Biochemist: The target is the Clostridia protein Cmr5, associated with the CRISPR type III-B/RAMP module: MTDLLLKFVEELGSNESFWSSQNRGRKGGSEEKKVGSSNIRSLAVLANNADCYEELRLFIEYKIAKGNGWDEKFKGDRVFGDEILHYMDKIYNMCDKNDREALKNISKFFGYLYWKVCAIESEKKRSKRE

The starting design is a 71-residue minibinder: SYEEEEERILSNLALEIAEMLLMRMKKRGKSEGAIQRFRSAMDSLKEIIKEKGLNKADYEAYVNFFKQLAQ

In silico complex, binder last:
Amino acid sequence: MTDLLLKFVEELGSNESFWSSQNRGRKGGSEEKKVGSSNIRSLAVLANNADCYEELRLFIEYKIAKGNGWDEKFKGDRVFGDEILHYMDKIYNMCDKNDREALKNISKFFGYLYWKVCAIESEKKRSKRE
Amino acid sequence: SYEEEEERILSNLALEIAEMLLMRMKKRGKSEGAIQRFRSAMDSLKEIIKEKGLNKADYEAYVNFFKQLAQ
Repeated sequence: MTDLLLKFVEELGSNESFWSSQNRGRKGGSEEKKVGSSNIRSLAVLANNADCYEELRLFIEYKIAKGNGWDEKFKGDRVFGDEILHYMDKIYNMCDKNDREALKNISKFFGYLYWKVCAIESEKKRSKRE
Repeated sequence: SYEEEEERILSNLALEIAEMLLMRMKKRGKSEGAIQRFRSAMDSLKEIIKEKGLNKADYEAYVNFFKQLAQ
């Protein structure tokens, strides 16, 4: 399981143009609710505390409806939030749709993604100082 | 600090969950009275968070309270 979760994180992290766009603010110059490491860590916390898989899924749908980066194109016709749902559904099915096991592994997935996004954010801070 | 960052994350998450529940209440056609009572509870939490962030126990209590209020 762990190797597969890390593979999913690398696939998400490879979209450099998306992650670059989340740090720039696209309208009005100061978008405060773009997708960042804090948002990803919140998902790990929610996955640990959600009542069932469907609750976590609903929260992602809510984030897409709010926008703020979650509704930006990520891969083909899918927006970022849809791609997150795609990976969450894969993990859920790999756990034989067991809510407890799925939420446990999805929390790990978001924890690894948090580390990846932190690394991306840190690389950009160093580039700006130069 | 790590503890202050975690409390900030839990505080924001509790408010986001409340906003999600409010949106669902509106979609289900809950009364204006029920919606206003829910909004008042959200405003109270916003004021509490201004003074200090939520620890895990407070976060769980508020999320459960909002879930019950949204029924």

Where do they meet?

Structural biologist: At a mostly helical site, where the target's Val45, Leu46, Leu58, Phe59 and Tyr62 offer nonpolar surface alongside polar Arg41, Ser42, Asn49, Asp51, Glu55, Lys63 and Lys66. The binder presents helices 1 and 3. However plausible, all structures and binding effects here are computed, not measured.

Biochemist: Would swapping the binder's glutamate 6 to asparagine and methionine 20 to tyrosine compromise its hold?

Structural biologist: Glu6 forms a salt bridge with target Arg41, and Met20 nestles against target Leu58, Phe59 and Tyr62. The predicted hold weakens greatly, and no reliable binding arrangement emerges. Losing the bridge or methionine's flexible fit could be responsible.

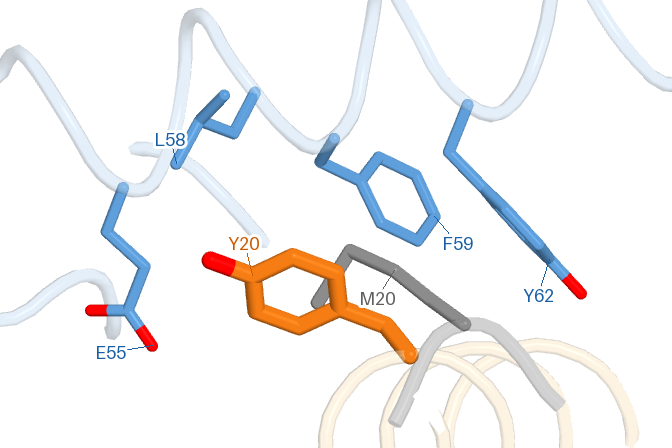
Methionine 20 to tyrosine, old side chain gray and new orange, with target Glu55, Leu58, Phe59 and Tyr62 in blue. Each close-up shows one of several predicted models, with close polar atoms joined by dashes; the text follows the consensus of the predictions, so the two can differ.

Biochemist: Does glutamate 19 to aspartate give better affinity?

Structural biologist: Glu19 rests against target Tyr62, hydrogen-bonds to it and pairs with target Lys66. Yes, predicted affinity improves, making this variant the parent sequence for further swaps. Asp19 keeps those interactions, and binder Leu13 gains target Ser42. The shorter acid may let the helix sit closer.

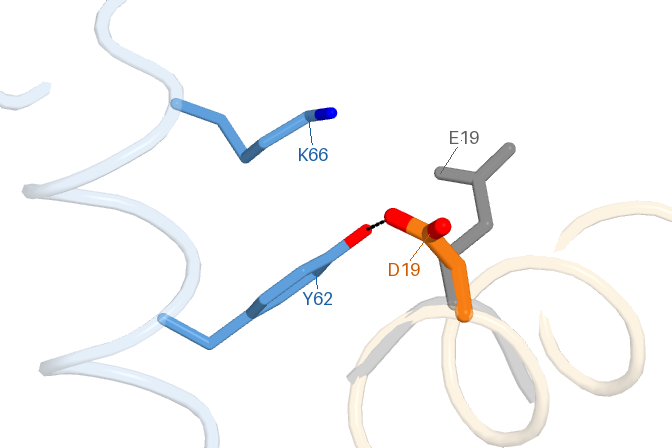
Glutamate 19 to aspartate, with target Tyr62 and Lys66.

Biochemist: Is leucine 13 to arginine worth making?

Structural biologist: Leu13 lies against target Ser42, Val45, Leu46 and Phe59. Probably not; binding is predicted to fall sharply. No convincing complex forms, likely because burying a charge in this greasy patch is costly.

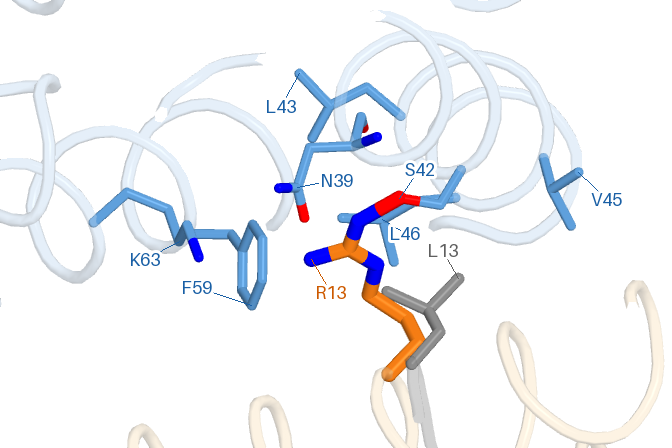
Leucine 13 to arginine, with target Asn39, Ser42, Leu43, Val45, Leu46, Phe59 and Lys63.

Biochemist: After leucine 13 to isoleucine and lysine 56 to aspartate, does it bind more or less avidly?

Structural biologist: Leu13 fills that same patch, while Lys56 grazes target Asn49. Less avidly, by prediction. Ile13 keeps target Ser42 and Val45 but loses Leu46 and Phe59, and Asp56 has no lasting partner. Branching nearer the backbone may spoil the fit, though the charge reversal could also matter.

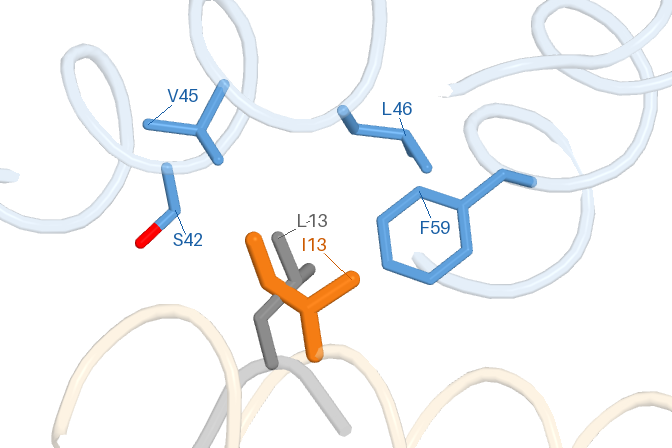
Leucine 13 to isoleucine, with target Ser42, Val45, Leu46 and Phe59.

Biochemist: Would tyrosine 59 to asparagine with lysine 67 to arginine loosen the hold?

Structural biologist: Binder Tyr59 leans on target Asn49, and Lys67 bridges to target Asp51 and Glu55. Unlikely; the modelled hold stays about the same, and the parent sequence stands. Asn59 loses contact, while Arg67 keeps the Glu55 bridge and rests against Asp51. The swaps could be harmless or could cancel out.

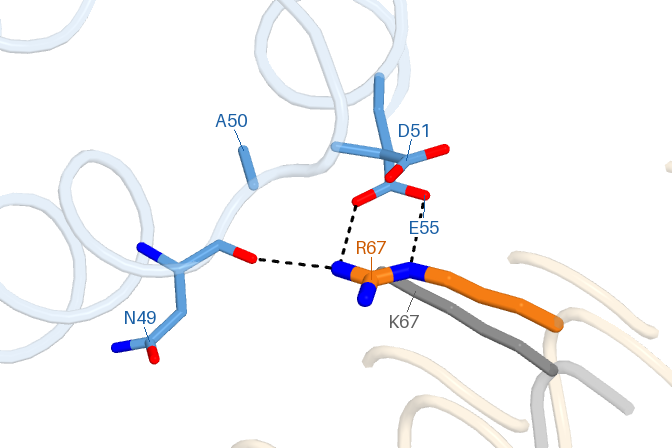
Lysine 67 to arginine, with target Asn49, Ala50, Asp51 and Glu55.

Biochemist: Does tyrosine 59 to asparagine alone improve affinity?

Structural biologist: This isolates the ring that meets target Asn49. No, computed affinity is poorer. Asn59 seems too short to keep that contact, and the comparison suggests Arg67 compensates in the paired variant.

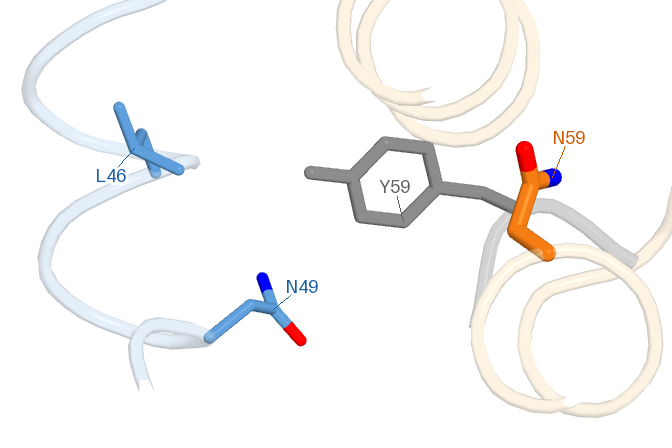
Tyrosine 59 to asparagine, with target Leu46 and Asn49.

Biochemist: How about leucine 13 to lysine with methionine 20 to tryptophan? Worth it?

Structural biologist: Together the originals cover target Ser42, Val45, Leu46, Leu58, Phe59 and Tyr62. Probably not; a large loss is predicted. The binder finds no dependable placement, plausibly because of buried charge, excess bulk or both.

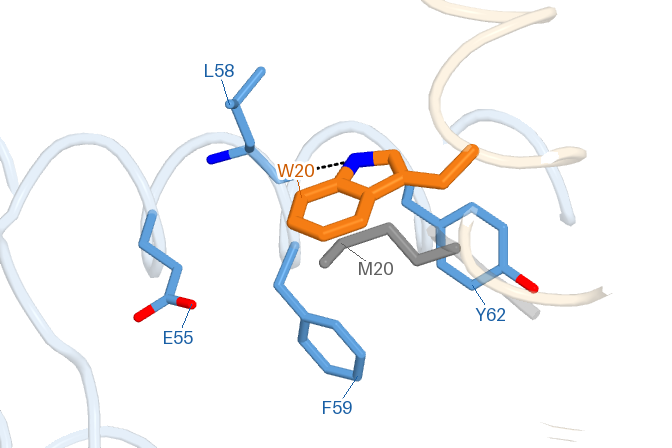
Methionine 20 to tryptophan, with target Glu55, Leu58, Phe59 and Tyr62.

Biochemist: With phenylalanine 38 to methionine and the binder's own tyrosine 62 to histidine, is binding more or less avid?

Structural biologist: Neither original steadily touches the target. More avid, the predictions say, so both swaps enter the parent sequence. The replacements make no steady contact either, leaving the gain unexplained.

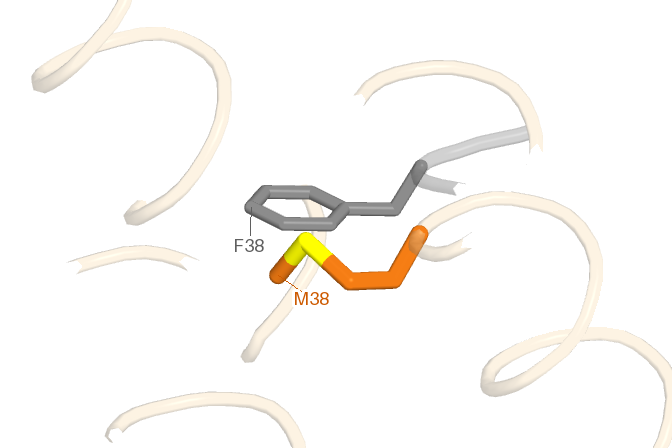
Phenylalanine 38 to methionine, with no target residue close enough to draw.

Biochemist: Would isoleucine 9 to phenylalanine and methionine 20 to glutamate compromise the hold?

Structural biologist: Ile9 sits against target Arg41, Ser42 and Val45, and Met20 against target Leu58, Phe59 and Tyr62. Yes, a severe weakening is expected, with no trustworthy arrangement. Glutamate probably suits that nonpolar surface badly, and phenylalanine may crowd its neighbors.

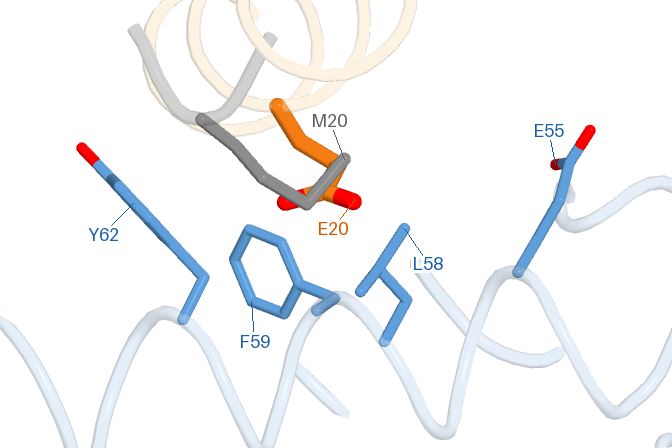
Methionine 20 to glutamate, with target Glu55, Leu58, Phe59 and Tyr62.

Biochemist: Does isoleucine 9 to leucine plus leucine 13 to histidine give better affinity?

Structural biologist: Ile9 has those same partners, and Leu13 now meets target Val45 and Leu46. No, predicted affinity is far poorer, and the binder's position becomes uncertain. A polar ring at 13 is a likely culprit, but the swaps aren't separated.

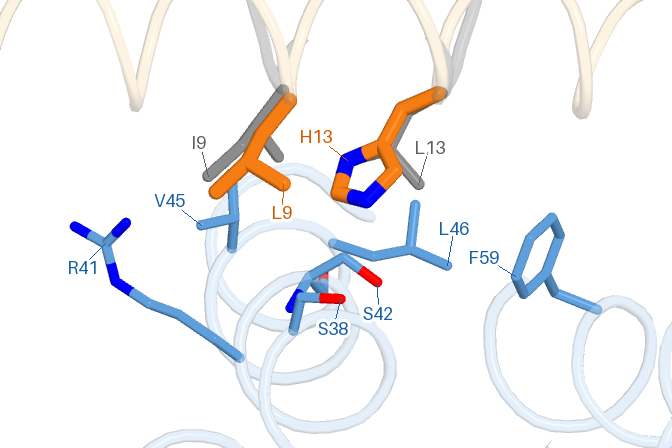
Leucine 13 to histidine and isoleucine 9 to leucine, with target Ser38, Arg41, Ser42, Val45, Leu46 and Phe59.

Biochemist: Are lysine 26 to glutamate and glutamate 60 to lysine worthwhile?

Structural biologist: Neither original has a regular target partner. Probably, yes; a binding gain is predicted, and both carry forward. Glu26 stays unengaged, Lys60 brushes target Asn49, and binder Arg24 now lies against target Leu58. The redistributed charges may subtly improve the seating.

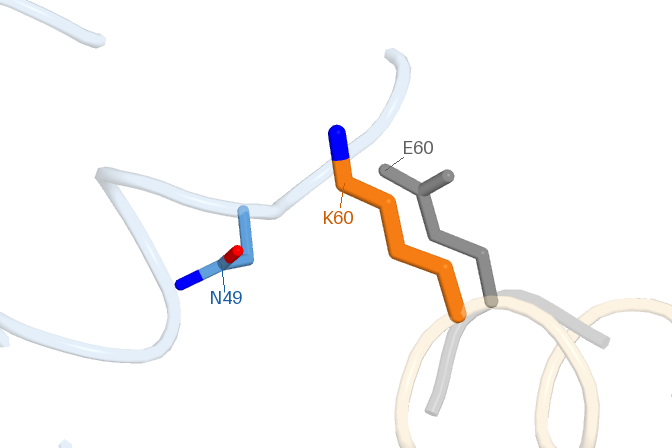
Glutamate 60 to lysine, with target Asn49.

Biochemist: After lysine 56 to tyrosine, does it bind more or less avidly?

Structural biologist: Lys56 only skims target Asn49. Apparently neither; modelled binding looks unchanged, so lysine stays. Tyr56 presses against Asn49 and hydrogen-bonds to it, and binder Glu6 regains a bridge to target Arg41. However, binder Ile9 loses target Val45, perhaps offsetting those gains.

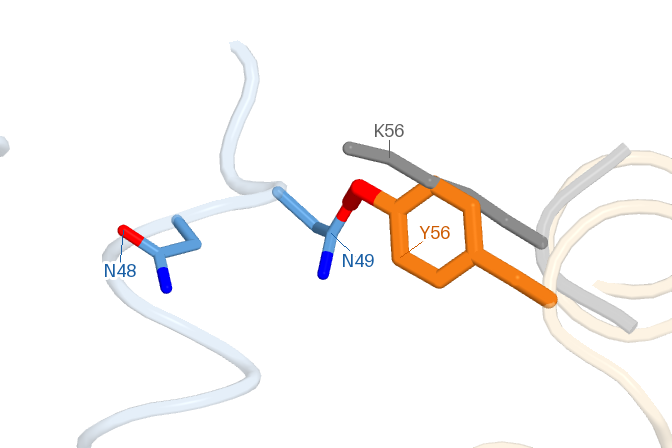
Lysine 56 to tyrosine, with target Asn48 and Asn49.

Biochemist: Would glutamate 6 to isoleucine and arginine 24 to leucine weaken the hold?

Structural biologist: In the parent sequence Glu6 has no steady partner, while Arg24 contacts target Leu58. Unlikely; the hold is predicted to tighten, and both are kept. Ile6 lightly touches target Arg41 and Val45, and Leu24 just reaches Leu58. Extra nonpolar surface at the edges may help, though such faint contacts explain little.

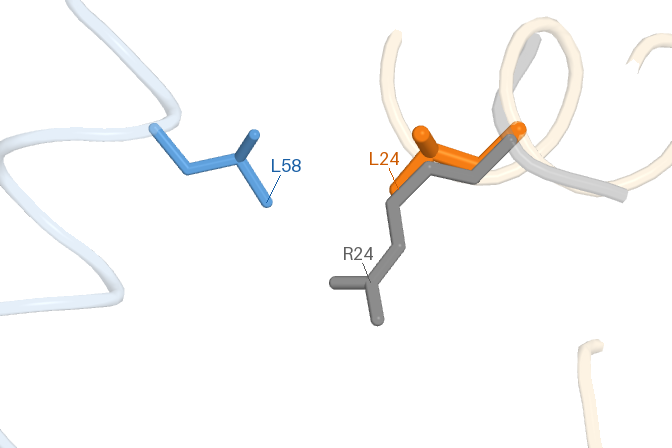
Arginine 24 to leucine, with target Leu58.

Biochemist: Do arginine 8 to glutamate and methionine 38 to isoleucine improve affinity?

Structural biologist: Both originals lack lasting target contacts. No, computed affinity is about equal, and neither swap is retained. The replacements also stay unengaged, which probably explains it.

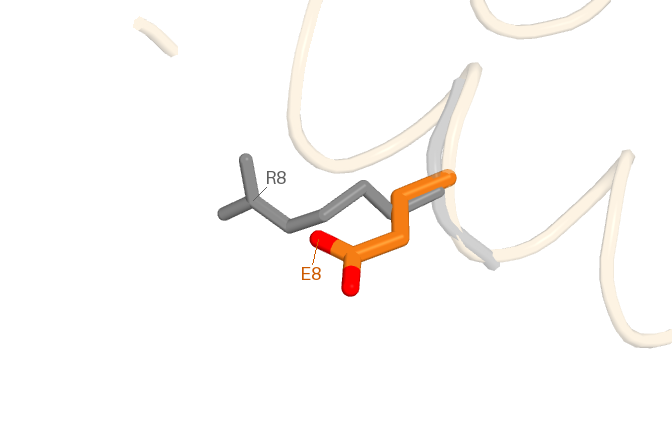
Arginine 8 to glutamate, with no target residue near enough to show.

Biochemist: Is methionine 20 to histidine with tyrosine 59 to glutamine worth it?

Structural biologist: Met20 covers target Leu58, Phe59 and Tyr62, and Tyr59 meets target Asn49. Probably not; predicted binding drops steeply. No clear docking arrangement remains, perhaps because both contacting helices lose packing at once.

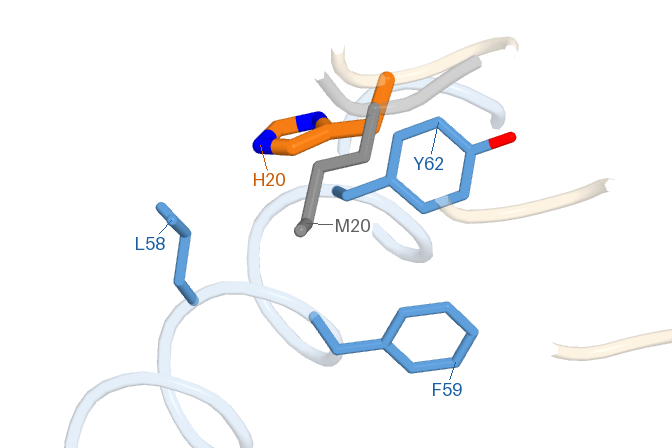
Methionine 20 to histidine, laid onto the earlier design's pose, with target Leu58, Phe59 and Tyr62.

Biochemist: Is binding more or less avid after arginine 39 to lysine?

Structural biologist: Arg39, on binder helix 2, has no stable target contact. Predicted binding looks unchanged, so arginine remains. Lys39 keeps the charge and is equally uninvolved; binder Glu5 picks up target Arg41 without evident benefit.

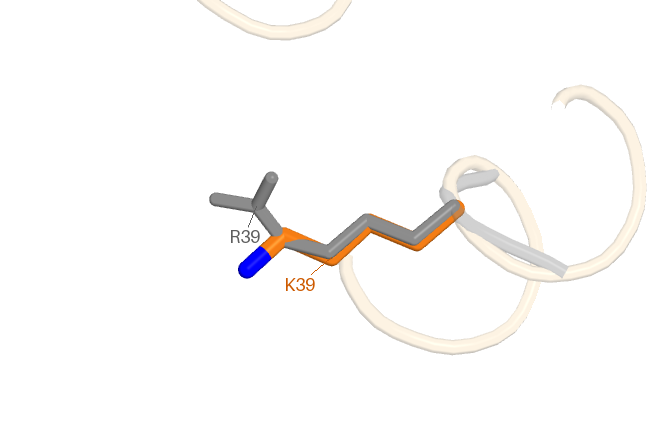
Arginine 39 to lysine, with no target residue within drawing range.

Biochemist: Would asparagine 12 to lysine compromise the hold?

Structural biologist: Asn12 has no consistent target partner. Unlikely; the expected hold is much the same, and the swap isn't kept. Lys12 grazes target Glu32 and Asn39, and binder Glu5 again meets target Arg41, contacts presumably too marginal to matter.

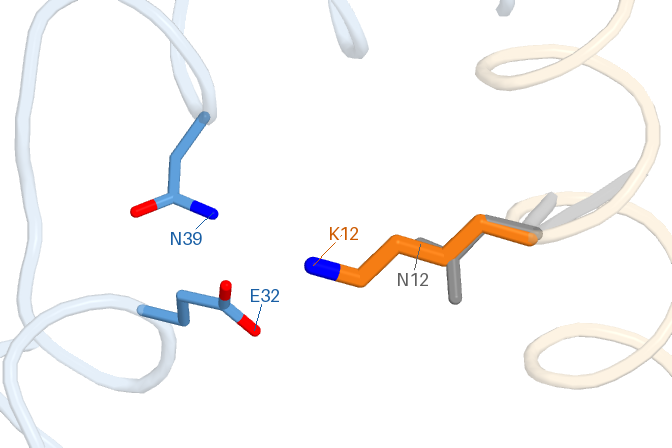
Asparagine 12 to lysine, with target Glu32 and Asn39.

Biochemist: Does leucine 13 to phenylalanine with methionine 20 to serine give better affinity?

Structural biologist: Leu13 contacts target Val45 and Leu46, and Met20 target Leu58, Phe59 and Tyr62. No, predicted affinity is much poorer, without a credible complex. The ring may be too bulky, and serine too small and polar.

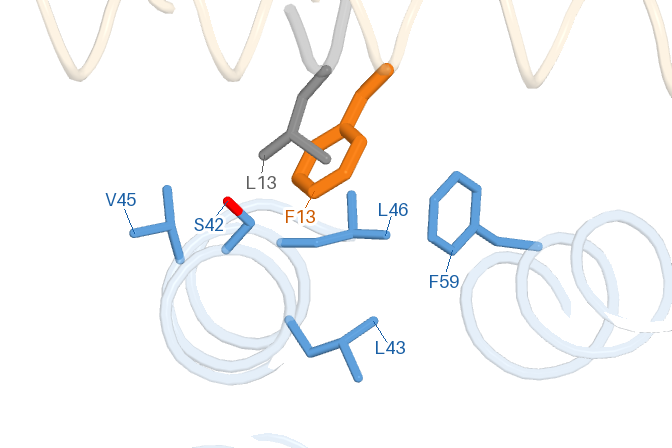
Leucine 13 to phenylalanine, with target Ser42, Leu43, Val45, Leu46 and Phe59.

Biochemist: Are tyrosine 2 to phenylalanine and leucine 10 to isoleucine worth making?

Structural biologist: Tyr2 brushes target Arg41, and Leu10 rests on target Val45. Probably not; binding is predicted to fall. Both contacts fade, and binder Ile9 also loses Val45, although Leu13 gains target Phe59. Uncovering Val45 may be the main cost.

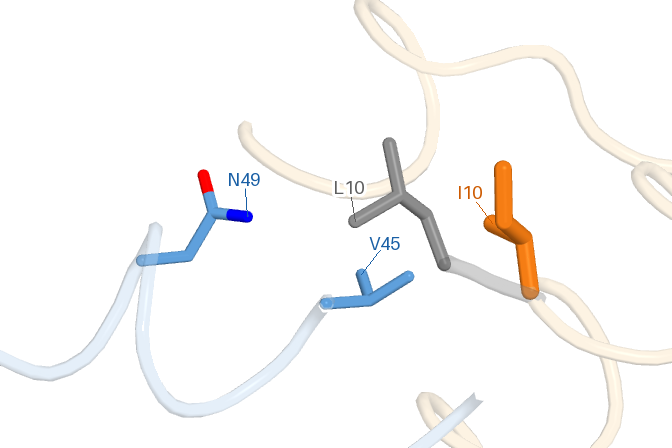
Leucine 10 to isoleucine, with target Val45 and Asn49.

Biochemist: Which variant ranks best overall?

Structural biologist: The one carrying Ile6, Asp19, Leu24, Glu26, Met38, Lys60 and His62. It ranks far above the start, with a confidently predicted interface: SYEEEIERILSNLALEIADMLLMLMEKRGKSEGAIQRMRSAMDSLKEIIKEKGLNKADYKAHVNFFKQLAQ

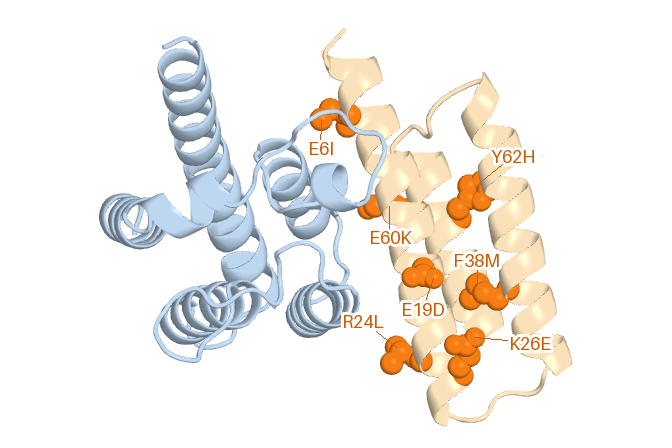
The final complex, target pale blue and binder pale orange, with side chains that differ from the start as orange spheres.

Biochemist: So what does this target want from a binder?

Structural biologist: The predictions favor a nonpolar stripe along binder helix 1: Ile9, Leu10 and Leu13 around target Val45, Ile17 on target Phe59, Met20 across target Leu58, Phe59 and Tyr62, and Met23 on that tyrosine. Around it, they favor complementary charges: Glu5, Glu16 and the short Asp19 facing target Arg41, Lys63 and Lys66 respectively, and a basic residue at 67 near target Asp51 and Glu55. Binder Tyr59 supplies a ring against target Asn49.

They disfavor arginine at binder position 13 and asparagine alone at 59. Every variant replacing Leu13 or Met20 fares worse, although Met20 never changes alone, so charge, polarity and altered shape are best avoided at both. The predicted gains come with that core intact, from a shorter acid at 19 and paired swaps at or beyond the interface's edge.